Scientist: A tyrosine on one of the target's helices stands out at this site, with a ring to pack against and a hydroxyl for hydrogen bonds. It belongs to a bacterial resolvase/invertase-type recombinase catalytic domain-containing protein, and our binder is a 90-residue minibinder.

The target sequence is: MTESREPAQAVPKVAIYARVSSSAQRADLERQAERVGQYCTVRGYHVALVVKEVASGVNDNRPKLLSLLKDTSITRVVVEHRDRLTRFGFQYIDALFSVQGRVIEVVNPAHNDTEELLADLTSIIYSFCARLYGQRRAKRKTENVVQALRKREDA

The starting binder is: HEGETEEEAEARKARERAAYTRMYNMGRMETASLKAQRDLKEVMAAAVEAAEDKDEDLLEDLQDDIAELKGKISWMKIILELYEDAIAAL

This is the structural model for those sequences.
């Protein structure tokens, strides 16, 4: 049986990923990409591609990020902050990269004080209702509303 | 594992840790996805009642929350597909 082993020391193919949430922030997007580019130059990385995206950090409408995630030839993705990659699911993507022998490198990890974990949707409902009705009553209103939606869906 | 070099033993252990990590994260993601789908049905039920009550401000807020929840659920499904593809490539 012939053993097949990938070279462990392949030259890293590096990509920069930069993201802002609004097209009004496009100048900020360019400055972000420049800062990450300078970081990569200092470290001697050969940057194969620079990906710039205007998209939400939460939803699935991030086609450039998805293409980058699917391209396993990119062994290092460099982002300025964790939330530039994604506001939701960072640790799952980071773990996926690790098992693929890939790296997500974050330029400013010390400034990441809010990583949005997979949120409990029930928490979202309670937080929203709490603004309208106060904490003690939010649970009851949510339960009534949930019942009405279930009735319609079952019909 | 007799006959292995130190490099071979480290590579084998790394593959074993990676497989465990993938299974663990897939399980967490699947559990979260099922919970997210249940909660989306609940928020949709909330929106129907708000519409029936003619509470237009609440309905608008719930519609925004529904769109965000749908986006998160779809993103989770994409991440799970990436994990499945990674396992298939082994």
């Amino acid at each position: 049986m012939t053993e097949s082993r990938e070279p462990a020391q392949a030259v890293p193919k590096v990509a920069i990923y930069a993201r802002v949430s609004s097209s009004a922030q496009r100048a900020d997007l360019e400055r972000q990409a420049e800062r990450v580019g300078q970081y990569c130059t200092v470290r001697g990385y050969h940057v194969a591609l620079v990906v710039k995206e205007v998209a939400s950090g939460v939803n699935d409408n991030r086609p450039k990020l998805l293409s980058l995630l699917k391209d396993t030839s990119i062994t290092r993705v460099v982002v300025e902050h964790r939330d530039r990659l994604t506001r939701f699911g960072f640790q799952y993507i980071d773990a996926l990269f690790s098992v693929q022998g890939r790296v997500i490198e974050v330029v400013n990890p010390a400034h990441n004080d809010t990583e949005e974990l997979l949120a409990d949707l029930t928490s979202i409902i309670y937080s929203f209702c709490a603004r309208l009705y106060g904490q003690r009553r939010a649970k009851r209103k949510t339960e009534n509303v949930v019942q009405a939606l279930r009735k319609r869906e079952d019909a | 594992h007799e006959g292995e070099t130190e490099e071979e033993a480290e590579a084998r252990k790394a593959r074993e840790r990676a497989a465990y990590t993938r299974m663990y994260n897939m399980g967490r993601m699947e559990t979260a996805s099922l919970k997210a789908q249940r909660d989306l049905k609940e928020v949709m039920a909330a929106a129907v009642e708000a519409a029936e009550d003619k509470d237009e401000d609440l309905l608008e807020d719930l519609q925004d929350d529904i769109a965000e929840l749908k986006g998160k659920i779809s993103w989770m499904k994409i991440i799970l597909e990436l994990y499945e593809d990674a396992i298939a490539a082994l």

Colleague: Every structure and effect here comes from a computed model of the interface, not from measurement. The binder's first helix lies against target Y92 and V99. On its second helix, W75 sits among target N59, D60, R62, L65 and L69, while Y83 meets target Y92 and L96. Each mutant is compared with the baseline, the best design so far.

Scientist: With E to R at position 30, does the binder hold more tightly or more loosely?

Colleague: More tightly, the model predicts. Neither side chain at this first-helix position touches the target steadily. The pose shifts, and binder Y83 gains a hydrogen bond to the backbone of target L96, so the charge reversal may act indirectly. R30 enters the baseline.

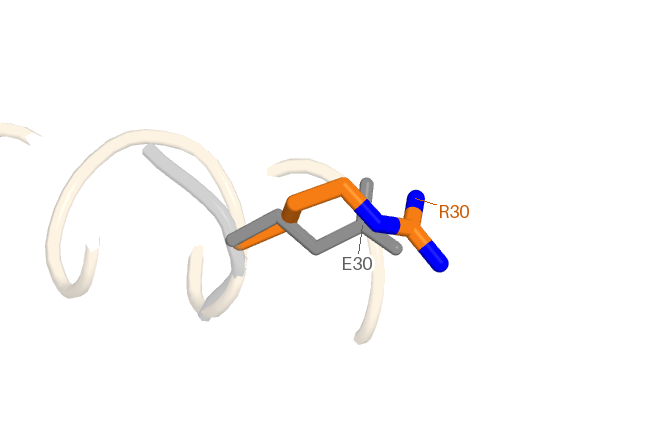
E to R at position 30, with the old binder laid onto the new pose and no target residue near enough to draw; close-ups show old side chains gray, new ones orange and target residues blue. Each close-up shows one of several predicted models, with close polar atoms joined by dashes; the description keeps to bonds found in a majority of the models.

Scientist: Does binding rise after A to S at position 36 together with D to A at position 65?

Colleague: No, predicted binding falls, and the mutant has no reliable placement. Binder A36, on the first helix, only grazes target I125, and D65, on the second, has no steady contact. Those contacts explain little, and neither mutation can be singled out.

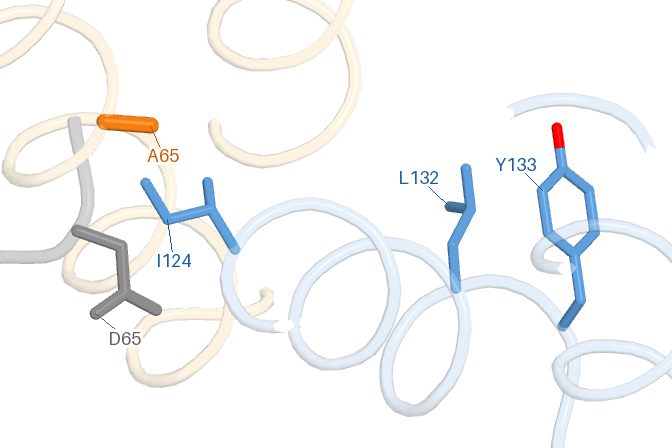
D to A at position 65, with target I124, L132 and Y133.

Scientist: Would Y to H at position 83 help or hurt?

Colleague: It is predicted to hurt. The tyrosine packs against target Y92 and L96 and hydrogen-bonds to the backbone of both. Histidine keeps the bond to Y92 but loses the other, and its smaller ring rests on target A95 and L96. The binder shifts, gaining contacts with target I125, F128 and L132 while A18 and T21 leave target V99. Histidine probably fills this spot less well.

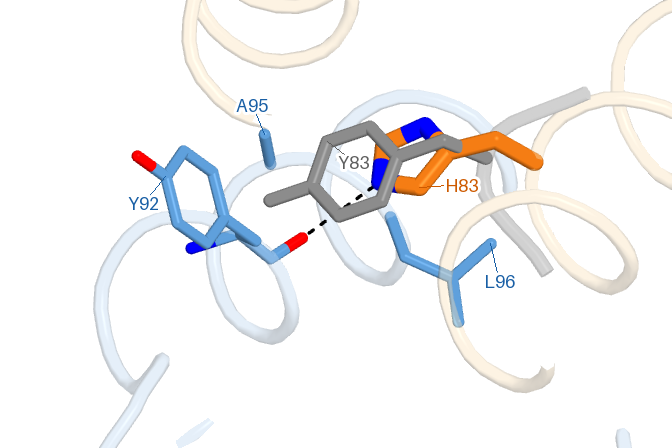
Y to H at position 83, with target Y92, A95 and L96.

Scientist: Does affinity improve with I to K at position 78 plus Y to N at position 83?

Colleague: No, predicted affinity drops sharply, and the docking becomes uncertain. Binder I78, on the second helix, lies against target D60 and L66. Lysine might suit the aspartate but brings a charge beside the leucine, while asparagine removes the ring at 83. Either or both could be responsible.

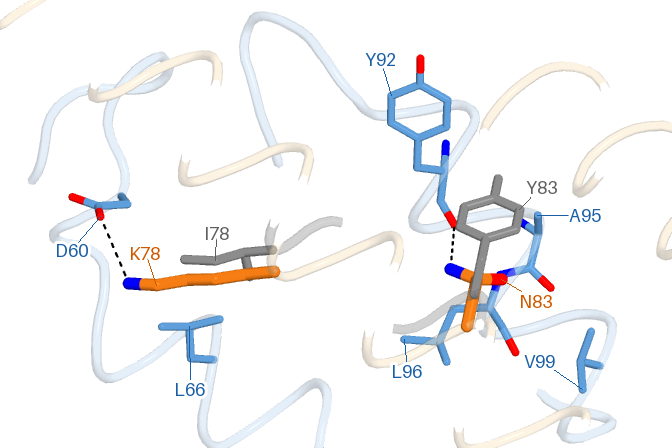
I to K at position 78 and Y to N at position 83, with target D60, L66, Y92, A95, L96 and V99.

Scientist: Is L to I at position 82 an improvement?

Colleague: No, the prediction is a regression, with no trustworthy pose. Binder L82, late in the second helix, nestles against target L69, K70 and L96. Isoleucine is just as greasy but branches nearer the backbone, which suggests that shape matters here.

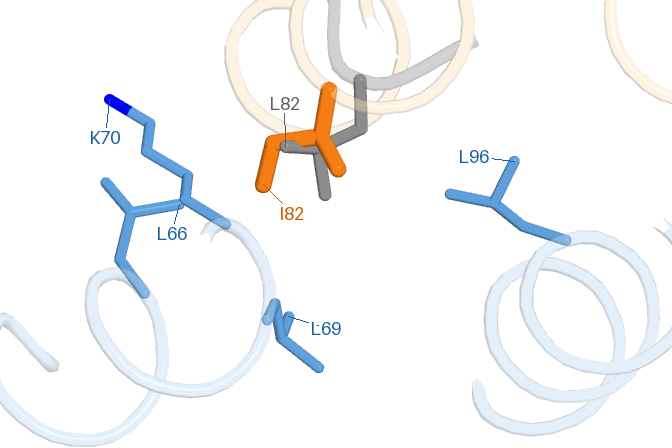
L to I at position 82, laid onto the earlier pose, with target L66, L69, K70 and L96.

Scientist: Rate L to A at position 69 as positive, negative or null for affinity.

Colleague: Negative, most likely, since the model scores it lower and cannot place it firmly. In the baseline, this second-helix leucine of the binder leans on target F128. Alanine's methyl group is probably too short to preserve that hydrophobic contact.

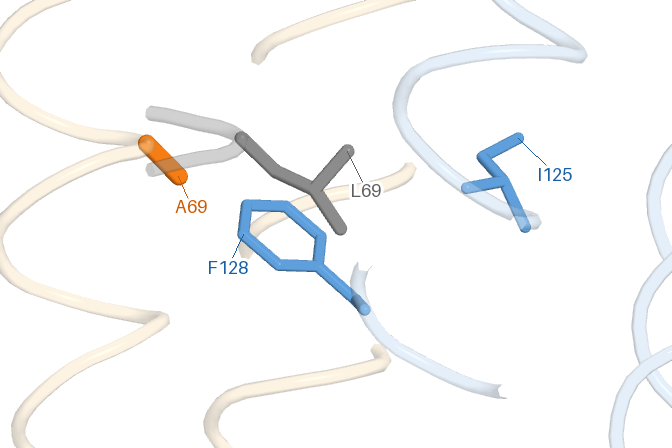
L to A at position 69, with target I125 and F128.

Scientist: Is binding tighter or looser with L to I at position 62?

Colleague: Looser, by prediction, and the pose is in doubt. Binder L62, also on the second helix, only brushes target Y133, so the contact hardly accounts for it. Isoleucine favors helices somewhat less than leucine does, which might contribute.

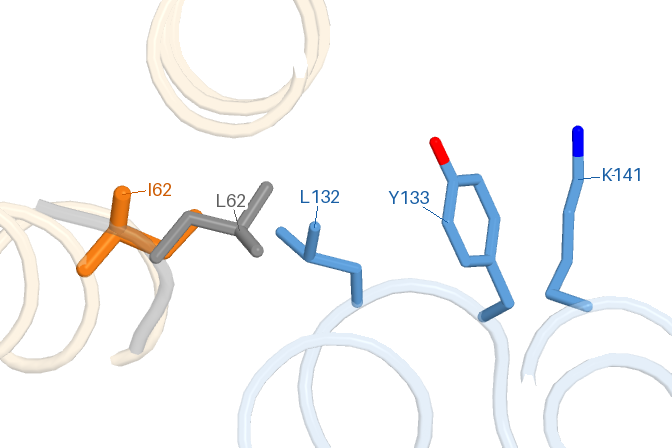
L to I at position 62, with target L132, Y133 and K141.

Scientist: Does binding rise with A to T at position 18 and E to D at position 42?

Colleague: No, it is expected to fall, and no dependable pose emerges. Binder A18 sits against target V99, and E42 just reaches target R152. Threonine adds polar bulk beside the valine, aspartate shortens the acidic side chain, and both suit the first helix less well. Their effects cannot be separated.

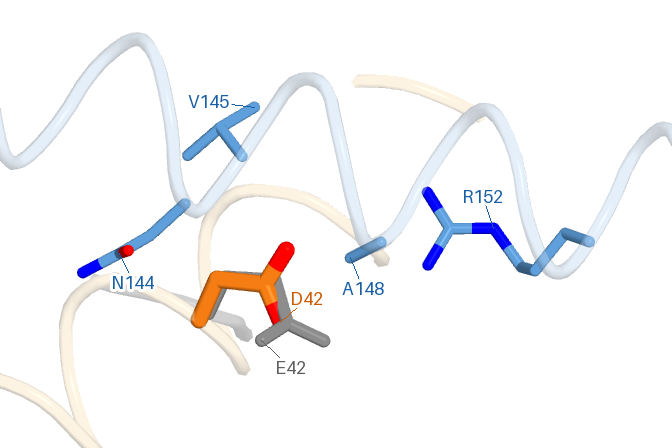
E to D at position 42, laid onto the earlier pose, with target N144, V145, A148 and R152.

Scientist: Would R to E at position 22 help or hurt the interaction?

Colleague: Hurt, according to the model, which is unsure where this mutant sits. Binder R22, on the first helix, packs against target V99. Glutamate is shorter and oppositely charged, so lost reach or altered electrostatics could be the cause.

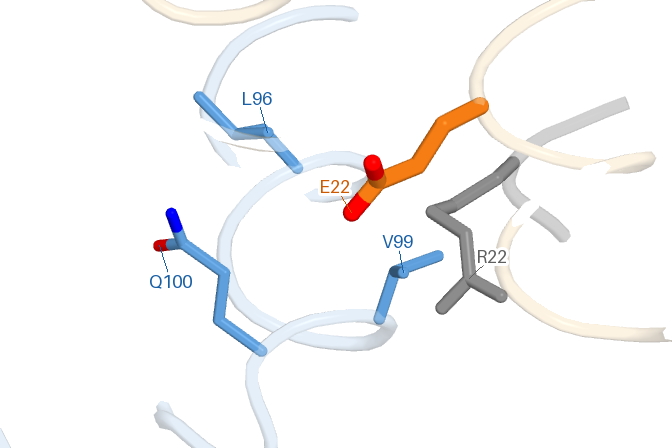
R to E at position 22, with target L96, V99 and Q100.

Scientist: Does Y to L at position 83 improve affinity?

Colleague: No, computed affinity drops steeply, leaving no credible pose. Leucine is hydrophobic, but it has neither a flat ring to lay against target Y92 and L96 nor a polar group for their backbone. Histidine has both and costs less, which suggests that grease alone is not enough.

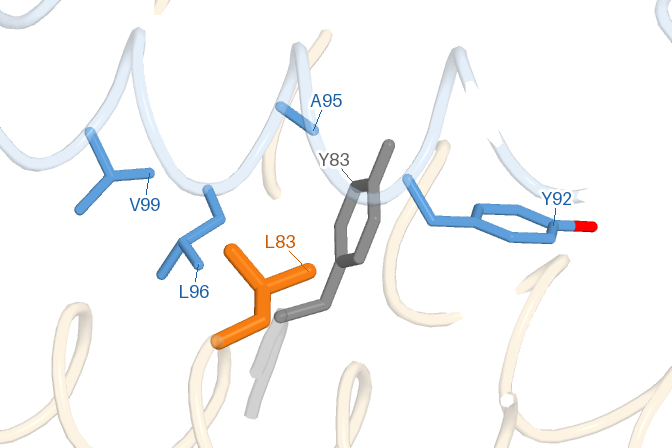
Y to L at position 83, with target Y92, A95, L96 and V99.

Scientist: Is L to D at position 58 with A to E at position 86 an improvement?

Colleague: No, it is a large predicted regression, with an unresolved pose. Binder L58 has no steady target contact, and A86 lightly touches target L96 and Q100. Both mutations add negative charge to an already acidic second helix, which might unsettle it, but the contacts do not identify a cause.

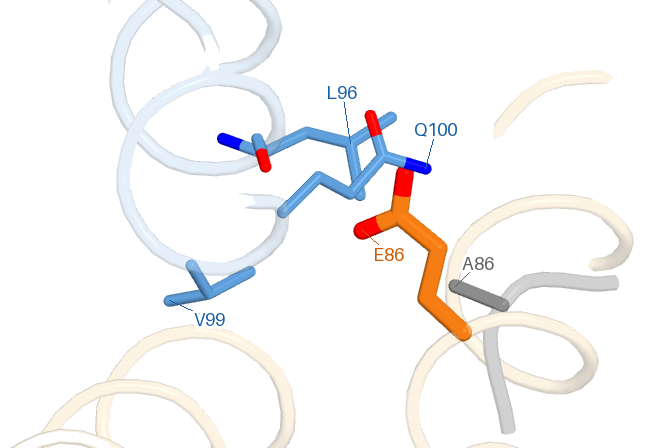
A to E at position 86, laid onto the earlier pose, with target L96, V99 and Q100.

Scientist: How do you rate K to G at position 54 combined with I to A at position 78?

Colleague: Positive, most likely, and by a wide predicted margin. Position 54, in the binder's loop, has no steady target contact either way. Where I78 packs against target D60 and L66, alanine only skims them. The pose moves: binder D61 forms a salt bridge with target R131, and V43 meets target F128. Binder R22, W75 and L82 lose their contacts with target V99, I93 and L96, respectively. A more flexible loop or altered packing at 78 might allow the resettling, but neither is isolated. Both join R30 in the baseline.

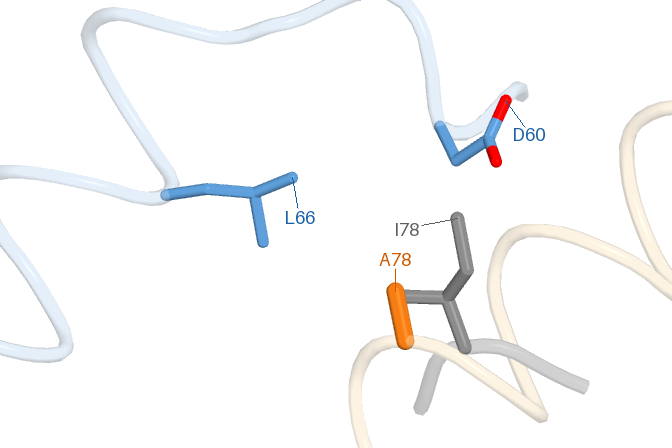
I to A at position 78, with target D60 and L66.

Scientist: On this baseline, does Y to L at position 83 bind more tightly or more loosely?

Colleague: Far more loosely, in the prediction, and again without a settled pose. The tyrosine here still packs on target Y92 and L96 and bonds to the backbone of Y92. The preference for it therefore seems to survive the shift.

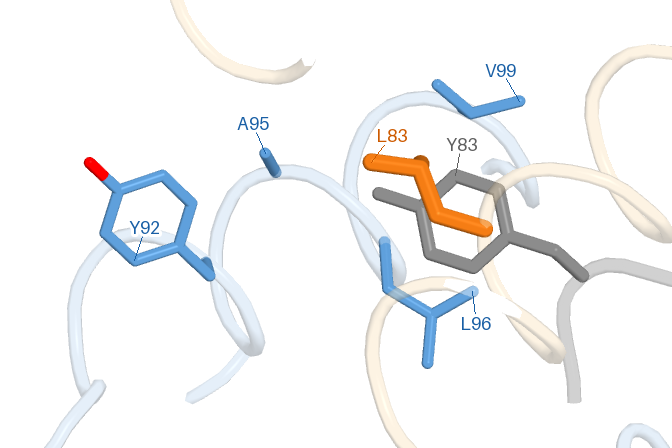
Y to L at position 83, with target Y92, A95, L96 and V99.

Scientist: Does binding rise after L to A at position 82?

Colleague: No, modelled binding falls a long way, and the placement is unreliable. Binder L82 now rests on target L69 and K70, and alanine would probably leave a gap there. Together with the isoleucine result, this points to a need for both leucine's size and its shape.

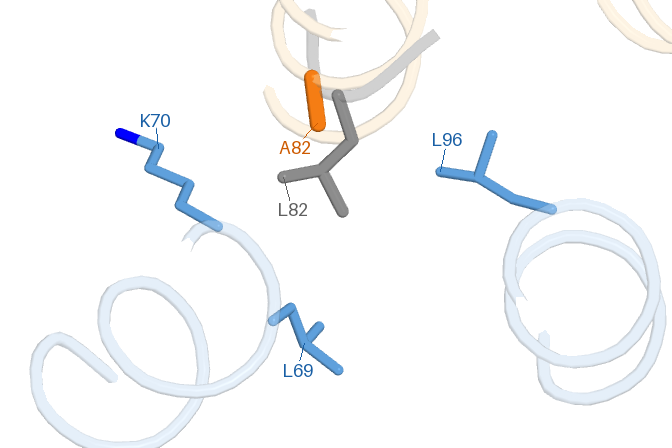
L to A at position 82, laid onto the earlier pose, with target L69, K70 and L96.

Scientist: Would A to D at position 32 help or hurt?

Colleague: It is predicted to help. Alanine at this first-helix position makes no steady contact, whereas aspartate hydrogen-bonds to target Y92, a natural pairing of carboxylate and tyrosine. As the pose adjusts, binder E68 gains a salt bridge with target R87, while D61 and V43 release target R131 and F128. The new hydrogen bond plausibly contributes to the gain, and D32 is carried forward.

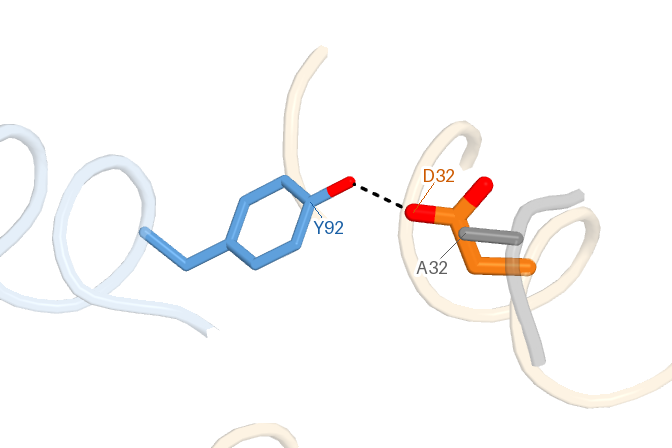
A to D at position 32, with target Y92.

Scientist: Does affinity improve with R to K at position 28 and D to N at position 57?

Colleague: No, predicted affinity drops. Lysine at 28 keeps the packing on target Y92 and even adds a hydrogen bond to it. Neutral asparagine, however, loses the salt bridge from binder D57, early in the second helix, to target R136. The shifted pose also breaks the bridge from binder E68 to target R87. The lost charge pairs are a reasonable suspect, though neither mutation appears alone.

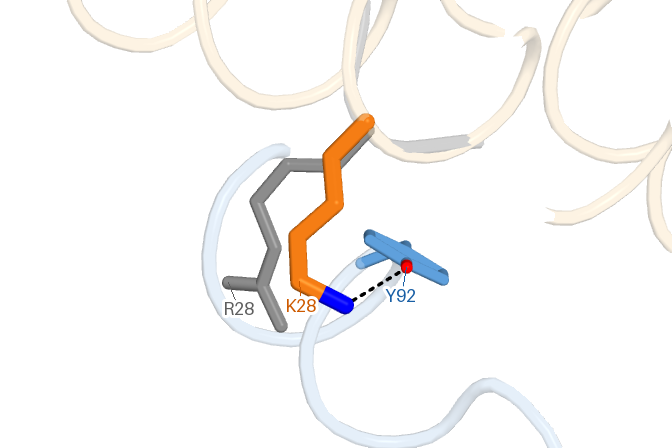
R to K at position 28, with the old binder laid onto the new pose and target Y92 drawn.

Scientist: Is M to K at position 29 with A to L at position 78 an improvement?

Colleague: No, predicted binding is about the same, so the baseline stays. Lysine gives up the methionine's packing on target Y92, while leucine restores packing on target D60 and L66. The first helix shifts, so that binder E16 and Y20 meet target V99 in place of A18 and T21, and N25 leaves target Y92. Losses and gains may cancel, and we cannot conclude that 78 must be small.

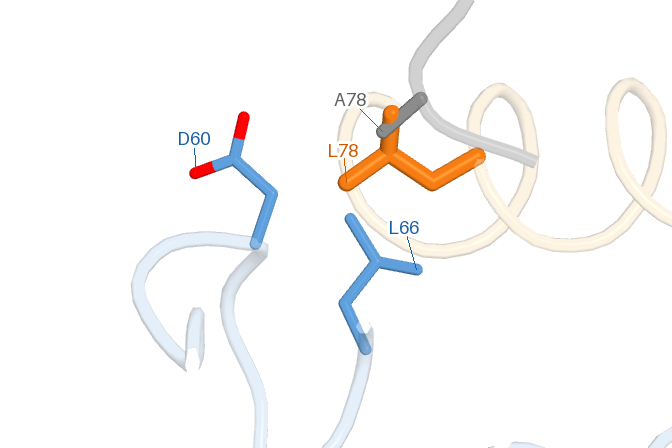
A to L at position 78, with target D60 and L66.

Scientist: Which design is best overall?

Colleague: The one with E to R at position 30, A to D at position 32, K to G at position 54 and I to A at position 78. It is predicted to bind far better than the start, with a confidently modelled interface.

Its sequence is: HEGETEEEAEARKARERAAYTRMYNMGRMRTDSLKAQRDLKEVMAAAVEAAEDGDEDLLEDLQDDIAELKGKISWMKAILELYEDAIAAL

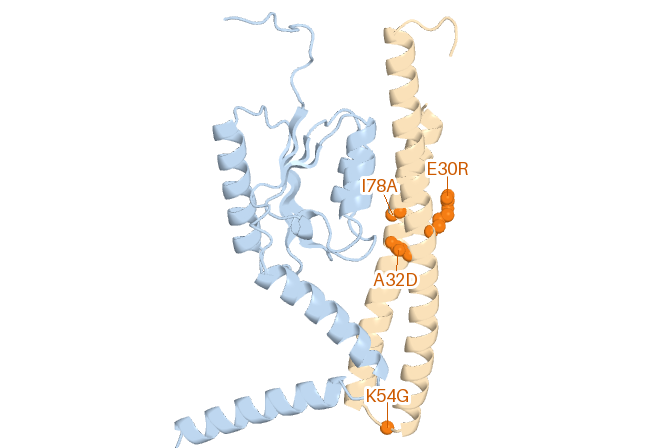
The final complex, with the target pale blue, the binder pale orange and side chains that differ from the start as orange spheres.

Scientist: What does this target want from a binder?

Colleague: The predictions favor tyrosine at binder position 83, packing on target Y92 and L96 and bonding to the backbone, and leucine at 82 against target L69 and K70. Binder W75, which is never varied, fills a broad site including target L65, L66, T86, F88 and I93, with I79 also on target I93. Binder N25, R28 and M29 surround target Y92, and an aspartate at 32 supplies a hydrogen bond to it. Acidic side chains at 57 and 68 pair with target R136 and R87, and binder A18 and T21 cover target V99.

The predictions also favor keeping R30 and the G54 and A78 pair, although their contacts do not explain the benefit. They argue against replacing the ring at 83, shrinking or reshaping L82, trimming binder L69, putting isoleucine at 62, and reversing the charge at 22.